# Residue Swaps in an Antibody Fv Against Dynein Light Chain

The target was dynein light chain: MGENKAEIKDTDMTDEMQKQAVQCALQALEQHSPECNVAANIKREFDRRYSPTWHCVVGRNFSSCVTHETNHFIFAYLGHVALLLFKSS

The starting design was an antibody Fv, its heavy (H:) and light (L:) chains each numbered sequentially from 1: VH: QVQLVQSGAEVKKPGSSVKVSCKASGGIFRDYIFSWVRQAPGQGLEWMGGIDLYYGTTNYAQKFQGRVTITADESTSTAYMELSSLRSEDTAVYYCARSEPTRPSFDFWGQGTLVTVSS VL: DIVMTQSPDSLAVSLGERATINCKSSQSFEIIGIKLNPVAWYQQKPGQPPKLLIYWGSDRASGVPDRFSGSGSGTDFTLTISSLQAEDVAVYYCQQTYTLPRTFGQGTKVEIK

Predicted complex (target, then binder):
């Protein structure tokens, strides 16, 4: 993780929310396996911090098409995995 | 008001164990990560490990793996650190510290517990 | 483990003058597209626990005076005290918050000249 590139690819979150998302994901990747537990952890933290309902996908190679609330979307690479995190009513 | 209150100083013999408690108030106990950081006399800070009660995970620094056990009791809002097979170099002040899962800096610290290991 | 190296080990500064403490990580914390610097700074006065001053490299913790600021990126991070006060005599530690295990710099003792 530390030696792999981390990069935000697309987002409409505020700067603060992006920091929370990236730091939460880095922590979850350090503490949880398999990747479904990582996604569950991140979704749960965001539901607590920013109110329901958040959805999270963590994986290597996927396509997605989602509808999300304005300012509540992020897609990022975190080393070997991609993170999709968004809020949908 | 957030407060972390630790158990009192201990004097231990080599080869024994010590268990230090850290009672938390303020906020919802299971929403935080509780870590243990020690400081030998005149030395710097050393992270020993931490517990995330909500997700049931513990993490330990490799140096302490096998000798340290970190636990928590949600009903009393208390975290514990037990260090076994004590040696003289384990003489230190042991701090508990709290962090949020999304921001792992230690925003609140206990007062510290001096553990002295001597024969 | 990520090594955090502080410089200098000790620093004597006249009241009202600027104090600058450097911290270098053994690994870059750059994240493309965001200014997240996973570095915290702590102040520790004699006989007291550490106190958080700065998180995410430059964000000031609640109640911390404006004279404390953090900056840096990549591997190089700095804590600045713009006008040293008597109560700022302490040991200062940097810490990386990027990965486990959490690691601290060795500390910098700040004294009044």
């Amino acid at each position: 993780m530390g030696e792999n590139k981390a990069e935000i690819k697309d987002t409409d979150m505020t700067d603060e929310m992006q920091k929370q998302a990236v730091q939460c994901a880095l922590q979850a990747l350090e503490q949880h396996s398999p990747e479904c537990n990582v996604a569950a952890n991140i979704k749960r933290e965001f539901d607590r911090r920013y109110s329901p309902t958040w959805h999270c996908v963590v994986g290597r190679n996927f396509s997605s098409c989602v509808t999300h609330e304005t300012n509540h979307f992020i897609f990022a690479y975190l080393g070997h995995v991609a993170l999709l995190l968004f809020k949908s009513s | 008001q957030v407060q972390l209150v630790q158990s009192g100083a201990e004097v231990k013999k080599p080869g024994s164990s010590v268990k230090v408690s850290c009672k938390a108030s303020g906020g919802i106990f299971r929403d935080y990560i509780f870590s243990w950081v020690r400081q030998a006399p005149g030395q710097g800070l050393e992270w020993m490990g931490g517990i995330d009660l909500y997700y049931g995970t513990t993490n330990y620094a490799q140096k302490f793996q096998g000798r340290v056990t970190i636990t928590a009791d949600e009903s009393t809002s208390t975290a514990y650190m037990e260090l076994s097979s004590l040696r003289s170099e384990d003489t230190a002040v042991y701090y508990c510290a709290r962090s949020e899962p999304t921001r792992p800096s230690f925003d609140f610290w206990g007062q510290g517990t001096l553990v002295t290991v001597s024969s | 483990d990520i090594v955090m190296t502080q410089s200098p080990d000790s620093l004597a500064v006249s009241l009202g003058e600027r104090a600058t403490i450097n911290c270098k990580s053994s690994q870059s914390f750059e994240i493309i597209g965001i200014k997240l610097n996973p570095v915290a700074w702590y102040q520790q006065k004699p006989g007291q626990p550490p106190k958080l001053l700065i998180y995410w490299g430059s964000d000031r913790a609640s109640g911390v005076p404006d004279r404390f600021s953090g900056s840096g990126s990549g591997t190089d991070f700095t804590l600045t005290i713009s006008s040293l006060q008597a109560e700022d005599v302490a040991v200062y530690y940097c810490q990386q918050t990027y990965t486990l295990p959490r690691t601290f710099g060795q500390g910098t003792k700040v004294e009044i000249k």

Structures and outcomes alike were computed, not measured: every statement about binding derives from a predicted score for the interface.

## H:T102S

Variant H:T102S, a swap in CDR-H3 of the starting design, was predicted to be affinity-enhancing, and it became the reference. H:Thr102 had hydrogen-bonded to target Gln20 and Arg49 and packed against Gln20 and Cys24. H:Ser102 kept all of these and added a hydrogen bond and packing to target Glu45. Serine retains the hydroxyl but lacks threonine's methyl group, and the smaller side chain may have fitted more easily beside Glu45. Nearby, H:Arg103 gained a salt bridge with target Glu16, while H:Asp31 lost one with target Arg48.

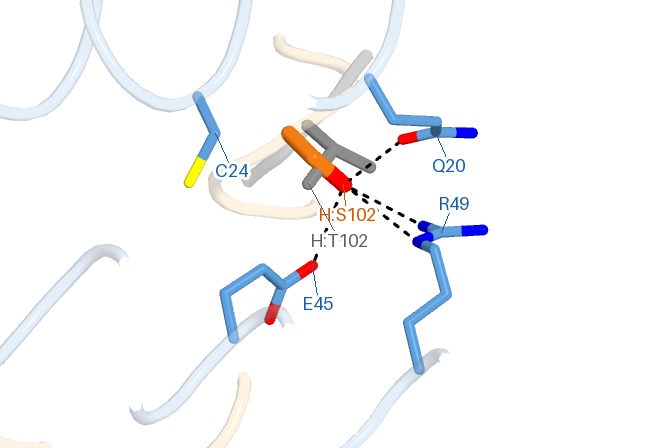
H:T102S with target residues Gln20, Cys24, Glu45 and Arg49; the old side chain is gray, the new one orange and the target blue. In every panel, a dashed line is a polar contact in that particular model; the text goes by what most predictions agree on, which may be fewer bonds.

## L:P38I

Relative to the reference, L:P38I was predicted to bind much worse, so the swap was dropped. L:Pro38, in CDR-L1, had made only slight contact with target Gln23. The isoleucine variant could not be placed reliably against the target, so its contacts cannot explain the result. One possibility is that the loop relied on proline's rigid ring, which isoleucine does not supply.

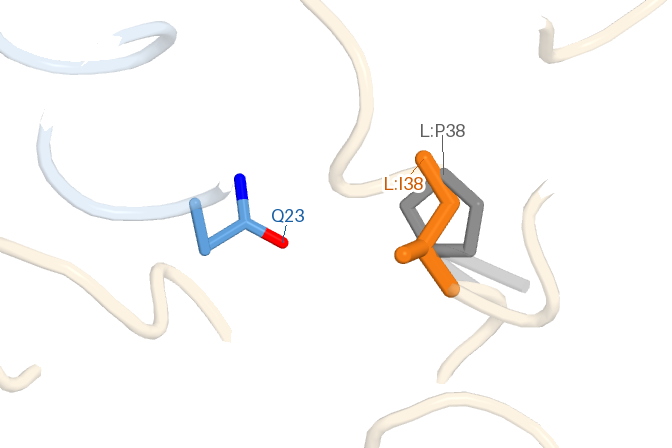
L:P38I, with the variant laid onto the earlier design's pose, near target Gln23.

## H:Y54F

With H:Y54F in place, predicted binding to the target was about the same as for the reference, which stayed unchanged. This CDR-H2 swap removes only a hydroxyl group. H:Tyr54 had packed against target Arg44, and H:Phe54 did likewise. The hydroxyl had made no recorded contact with the target, which probably explains why losing it mattered little. The small changes elsewhere went both ways: H:Thr57 gained a hydrogen bond to target Gln31, while H:Ile33 lost its packing on target Gln27.

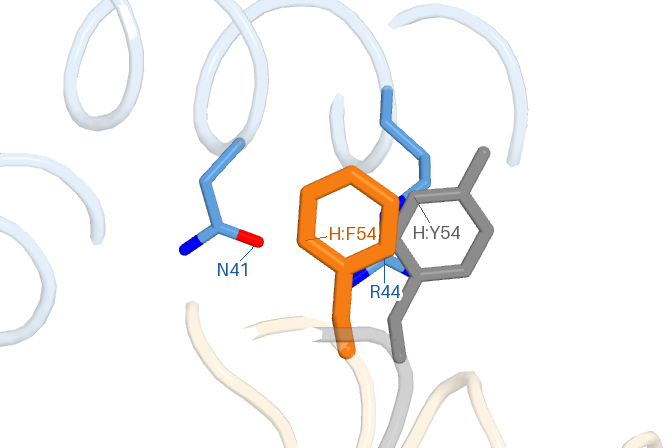
H:Y54F with target residues Asn41 and Arg44.

## H:Y54F + H:P101H

Variant H:Y54F + H:P101H was predicted to be affinity-enhancing, and both swaps were carried into the reference. H:Pro101, in CDR-H3, had packed only on target Glu45. H:His101 kept that contact, packed on target Asn41 as well and formed a hydrogen bond with it. H:Phe54 now packed on target Ala40, Asn41 and Arg44, and H:Tyr55 spread onto Ala28, Gln31 and Ser33, though it lost its hydrogen bond to the backbone of Asn41.

Since H:Y54F alone had been level, the gain seems to have needed H:P101H, whether by itself or in combination. Histidine can both pack and hydrogen-bond, which may suit a site containing Asn41 and Glu45.

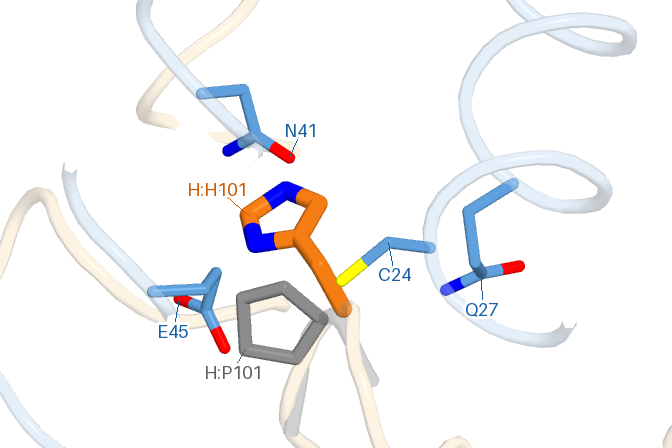
H:P101H with target residues Cys24, Gln27, Asn41 and Glu45.

## H:R103I

Relative to the reference, H:R103I was predicted to bind about equally well, and it was not carried forward. H:Arg103, in CDR-H3, had formed a salt bridge with target Glu16 while lying close to the like-charged target Arg49. H:Ile103 gave up the salt bridge and packed on Arg49 instead. The swap removed an attraction and a repulsion together, and these may roughly have cancelled. Around it, H:Ser102 lost its hydrogen bond to target Gln20, whereas H:His101 gained hydrogen bonds to target Gln27 and Glu45.

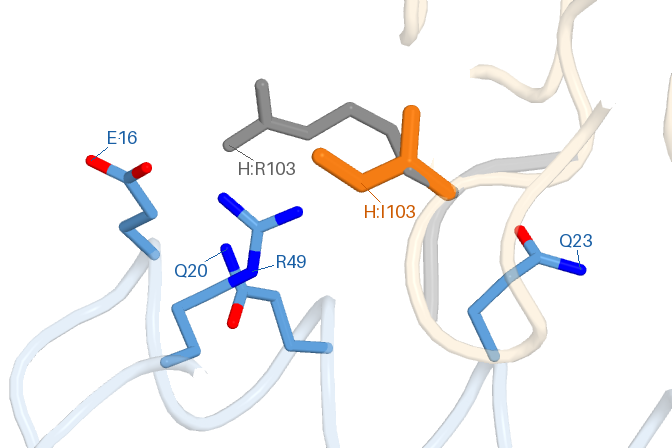
H:R103I with target residues Glu16, Gln20, Gln23 and Arg49.

## H:F54Y + L:R102E

With H:F54Y + L:R102E in place, predicted binding to the target was much weaker than for the reference, which was kept. In CDR-H2, H:Phe54 had packed on target Ala40, Asn41 and Arg44; H:Tyr54 packed on Arg44 and Arg48 only. In CDR-L3, L:Arg102 had hydrogen-bonded to target Gln27, and L:Glu102 had no lasting contact. H:Asp31 also lost its salt bridge with target Arg44, and H:Tyr55 lost its packing on Ala28 and Gln31. Losses on both chains fit the result, but the design does not show which swap was responsible.

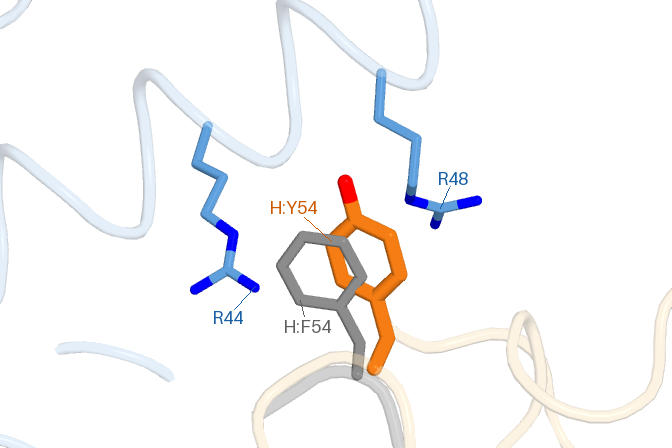
H:F54Y, with the old binder laid onto the new pose, and target residues Arg44 and Arg48.

## L:D59E + L:R102N

Variant L:D59E + L:R102N was predicted to be affinity-preserving, and the reference stood. L:Asp59, in CDR-L2, had touched target Lys19 only slightly, and L:Glu59, one carbon longer with the same charge, did the same. L:Asn102 lost the hydrogen bond that L:Arg102 had made to target Gln27. That bond may therefore contribute little, unless L:D59E or the new contacts elsewhere made up for it. Among those were a salt bridge from H:Asp31 to target Arg48 and a hydrogen bond from H:Asp52 to target Gln31.

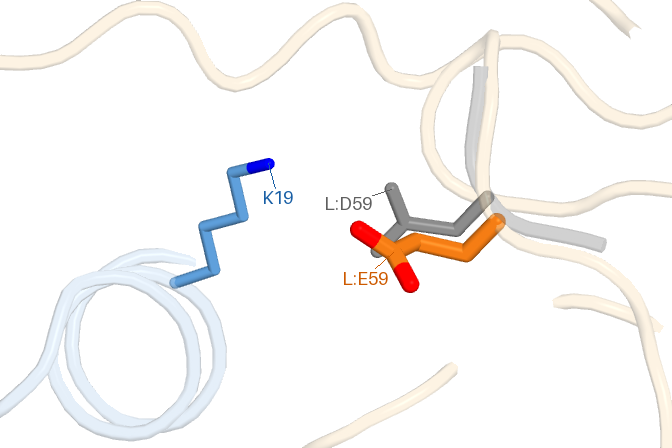
L:D59E with target residue Lys19.

## H:D31K

Relative to the reference, H:D31K was predicted to bind worse, and it was set aside. H:Asp31, in CDR-H1, had formed a salt bridge with target Arg44. H:Lys31 lost it and lay against target Arg48, another positive charge. Exchanging attraction for repulsion probably counted against the design. Packing in CDR-H2 shrank too: H:Phe54 lost target Ala40, and H:Tyr55 lost Ser33 and Asn37.

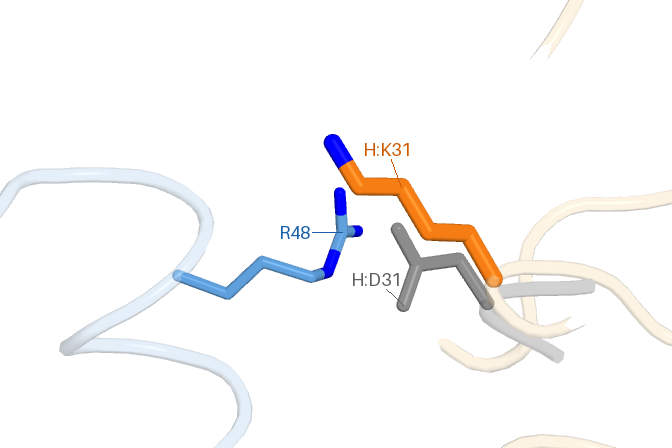
H:D31K, with the old binder laid onto the new pose, and target residue Arg48.

## L:L36K

With L:L36K in place, predicted binding to the target was much weaker than for the reference, which did not change. L:Leu36, in CDR-L1, had packed on target Lys19. The lysine variant had no dependable placement, so there are no new contacts to compare. A second positive charge beside Lys19 would be expected to repel it, which may be part of the reason.

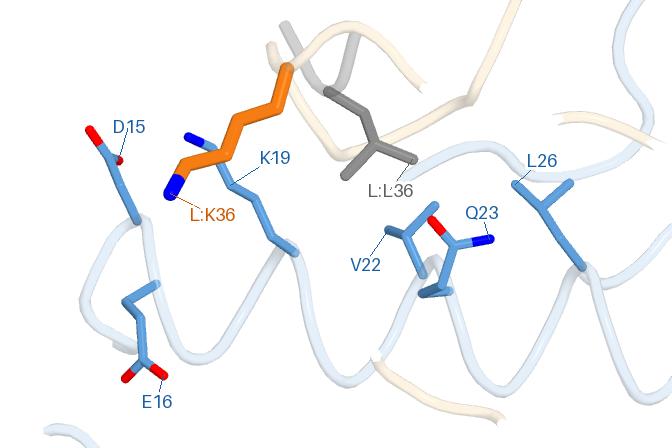
L:L36K, with the variant laid onto the earlier design's pose, and target residues Asp15, Glu16, Lys19, Val22, Gln23 and Leu26.

## H:D52N + H:P104T

Variant H:D52N + H:P104T was predicted to be strongly affinity-lowering, and neither swap was kept. H:Asp52, in CDR-H2, had only brushed target Gln31; H:Asn52 brushed Gln27 and Gln31. In CDR-H3, H:Pro104 had packed on target Gln23, whereas H:Thr104 packed on Gln27. H:Phe54 lost its packing on target Ala40 and Asn41, and H:Asp31 exchanged its salt bridge with Arg44 for one with Arg48. These shifts look modest beside so large a predicted loss, so the contacts do not fully explain it, and the two swaps cannot be separated.

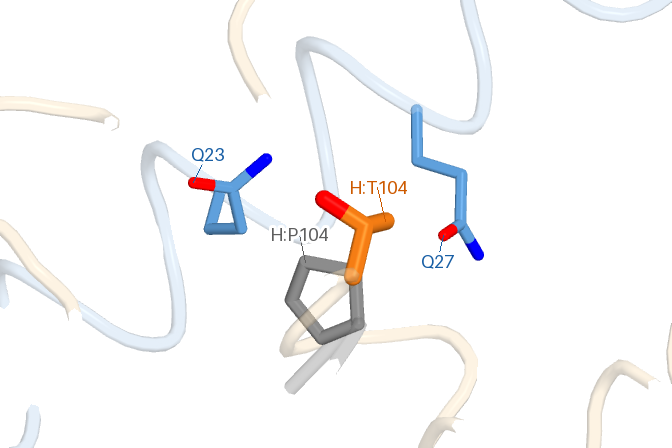
H:P104T with target residues Gln23 and Gln27.

## H:D31Q

Relative to the reference, H:D31Q was predicted to bind worse, and the aspartate stayed. H:Gln31 lost the salt bridge to target Arg44 but did hydrogen-bond to, and pack on, target Arg48. Glutamine is polar but uncharged, so the likeliest reason is the missing negative charge, which would also fit the result for H:D31K. As in that design, H:Phe54 lost target Ala40, and H:Tyr55 lost Ser33 and Asn37.

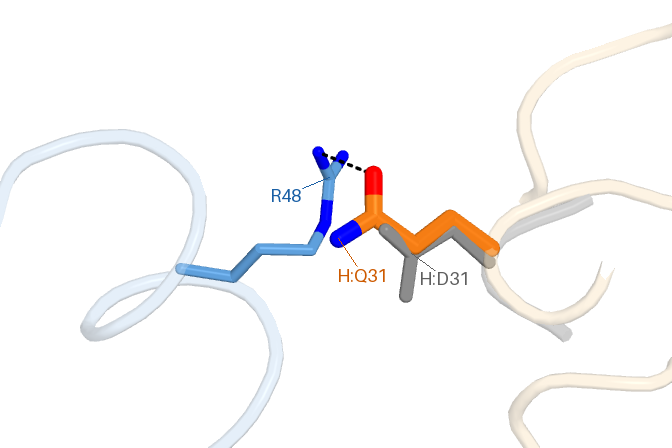
H:D31Q, with the old binder laid onto the new pose, and target residue Arg48.

## L:I32S

With L:I32S in place, predicted binding to the target was about the same as for the reference, and the swap was not adopted. L:Ile32, in CDR-L1, had packed on target Glu7 and paired backbone to backbone with target Ile8. L:Ser32 did both. Because the hydrogen bond comes from the backbone, it can survive a change of side chain, which probably explains the tolerance for a smaller, polar residue.

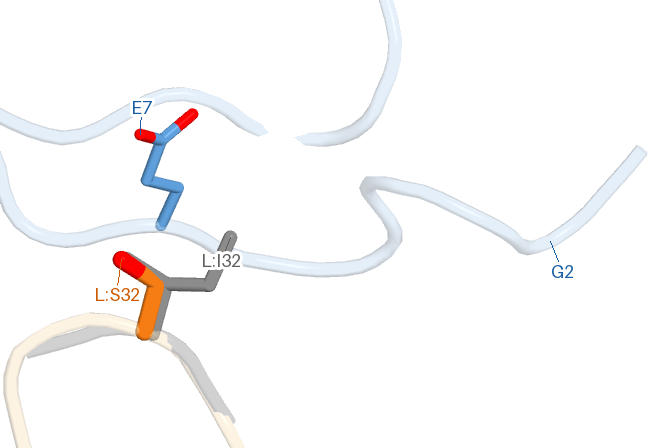
L:I32S with target residues Gly2 and Glu7.

## L:L100T

Variant L:L100T was predicted to be affinity-enhancing, and it was carried into the reference. L:Leu100, in CDR-L3, had made a backbone hydrogen bond to target Glu30 and packed against it. L:Thr100 kept the backbone bond and added one from its side chain to the same glutamate. A hydroxyl group probably suits the charged Glu30 better than leucine's greasy side chain. On the heavy chain, H:Asp31 gained a salt bridge with target Arg48, and H:Ile33 and H:Asp52 gained contacts with target Gln27, while H:Phe54 lost its packing on Arg44.

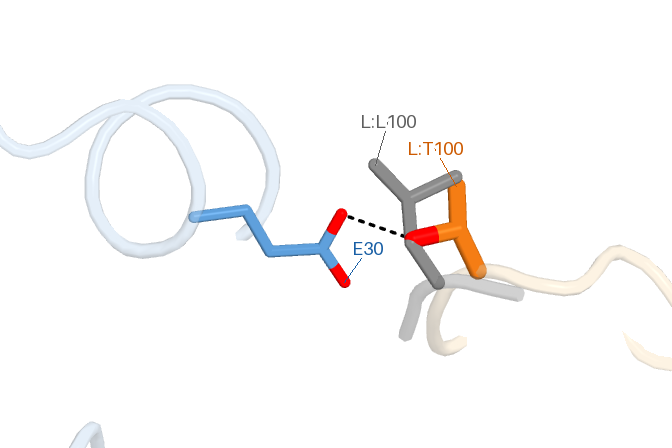
L:L100T with target residue Glu30.

## H:T58A

Relative to the reference, H:T58A was predicted to bind about equally well, and the threonine was retained. Neither H:Thr58, in CDR-H2, nor H:Ala58 had any lasting contact with the target. A side chain that does not reach the target would be expected to matter little. The one recorded change was the loss of the salt bridge between H:Asp31 and target Arg48.

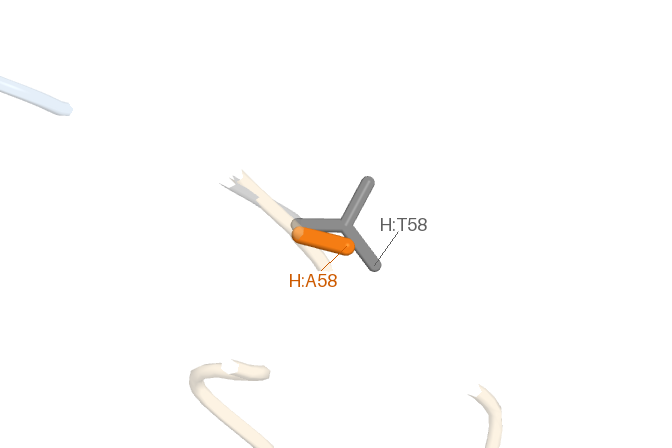
H:T58A, with no target residue close enough to be drawn.

## H:Y55R + H:T57I

With H:Y55R + H:T57I in place, predicted binding to the target was much weaker than for the reference, which was left as it was. H:Tyr55, in CDR-H2, had packed on target Ala28, Gln31, Ser33, Asn37, Val38 and Asn41. H:Arg55 made only light contact with Cys24, Gln27, Ala28 and Asn41. H:Thr57 had hydrogen-bonded to target Gln31, and H:Ile57 merely packed on it. Losing the broad aromatic packing was the larger change and may have cost more, but the swaps were not tested apart.

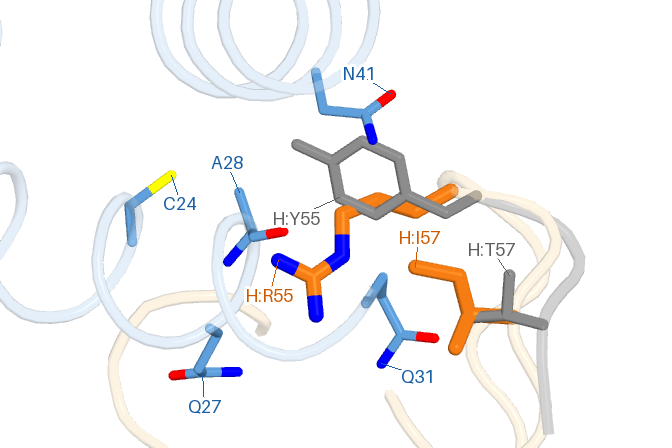
H:Y55R + H:T57I, with the old binder laid onto the new pose, and target residues Cys24, Gln27, Ala28, Gln31 and Asn41.

## H:H101Y + L:W56D

Variant H:H101Y + L:W56D was predicted to be strongly affinity-lowering, and the reference was retained. H:His101 had packed on target Gln27, Asn41 and Glu45, hydrogen-bonded to Glu45 and paired through its backbone with Cys24. H:Tyr101 kept only the Glu45 packing and gained a backbone hydrogen bond to Gln27. In CDR-L2, L:Trp56 had packed on target Lys19 and Gln20 and hydrogen-bonded to Gln23. L:Asp56 kept the hydrogen bond but lost the packing, and it lay near the like-charged Glu16. Both swaps gave up contacts, so the loss cannot be assigned to either.

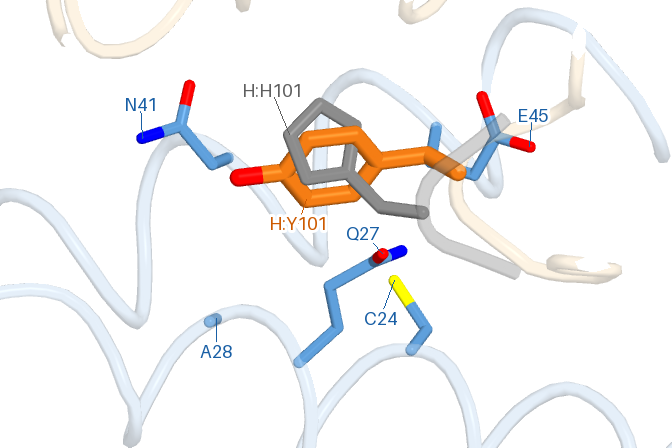
H:H101Y with target residues Cys24, Gln27, Ala28, Asn41 and Glu45.

## H:Y32K + H:E100P

Relative to the reference, H:Y32K + H:E100P was predicted to bind much worse, and neither swap was carried forward. H:Glu100, in CDR-H3, had formed salt bridges with target Arg48 and Arg49, despite lying near the like-charged Glu45. H:Pro100 had no lasting contact. H:Tyr32, in CDR-H1, had touched Arg48 lightly, and H:Lys32 did not touch the target steadily at all. Losing a negative charge opposite two arginines is a plausible cause, though the lysine swap may have contributed.

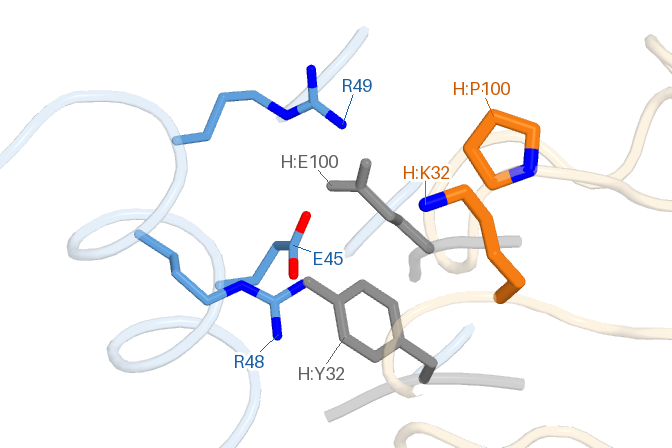
H:E100P and H:Y32K with target residues Glu45, Arg48 and Arg49.

## The Best Design

The best design carried H:Y54F, H:P101H, H:T102S and L:L100T, and was predicted to bind much better than the starting design: VH: QVQLVQSGAEVKKPGSSVKVSCKASGGIFRDYIFSWVRQAPGQGLEWMGGIDLFYGTTNYAQKFQGRVTITADESTSTAYMELSSLRSEDTAVYYCARSEHSRPSFDFWGQGTLVTVSS VL: DIVMTQSPDSLAVSLGERATINCKSSQSFEIIGIKLNPVAWYQQKPGQPPKLLIYWGSDRASGVPDRFSGSGSGTDFTLTISSLQAEDVAVYYCQQTYTTPRTFGQGTKVEIK

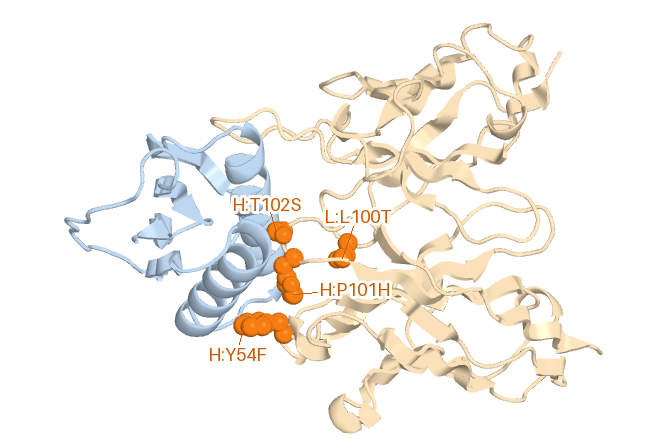
The whole final complex, with the target pale blue, the binder pale orange and the side chains that differ from the start shown as orange spheres.

## What This Target Wants from a Binder

The predictions favor a binder that answers the target's arginines, Arg44, Arg48 and Arg49, with negative charge. At H:31 aspartate was preferred to both lysine and glutamine, so polarity alone did not suffice. H:Glu100 appears to play a similar part, though its replacement was tested only alongside H:Y32K.

Beside these charges, CDR-H2 supplies aromatic packing. H:Tyr55 covers a broad patch from Ala28 to Asn41, and arginine there, tested together with H:T57I, is best avoided. At H:54 phenylalanine and tyrosine were level in the early background; the later return to tyrosine was tested only with L:R102E, so a preference for phenylalanine remains unproven.

In CDR-H3, small or polar side chains that can hydrogen-bond are favored near Gln20, Asn41 and Glu45: serine at H:102 and, with H:Phe54 present, histidine at H:101. Proline at H:104 is the safer choice, with the doubt that its replacement came with H:D52N.

On the light chain, L:100 favors threonine, which can hydrogen-bond to Glu30. L:36 favors leucine over lysine beside Lys19, and L:38 favors proline over isoleucine. Tryptophan at L:56 looks worth keeping, though aspartate was tried there only together with H:H101Y.

Some positions seem more forgiving. H:103 accepted isoleucine, L:32 serine and H:58 alanine without a predicted change. L:102 accepted asparagine alongside L:D59E, but glutamate there accompanied a large predicted loss in a paired design, so a negative charge at that position is a risk.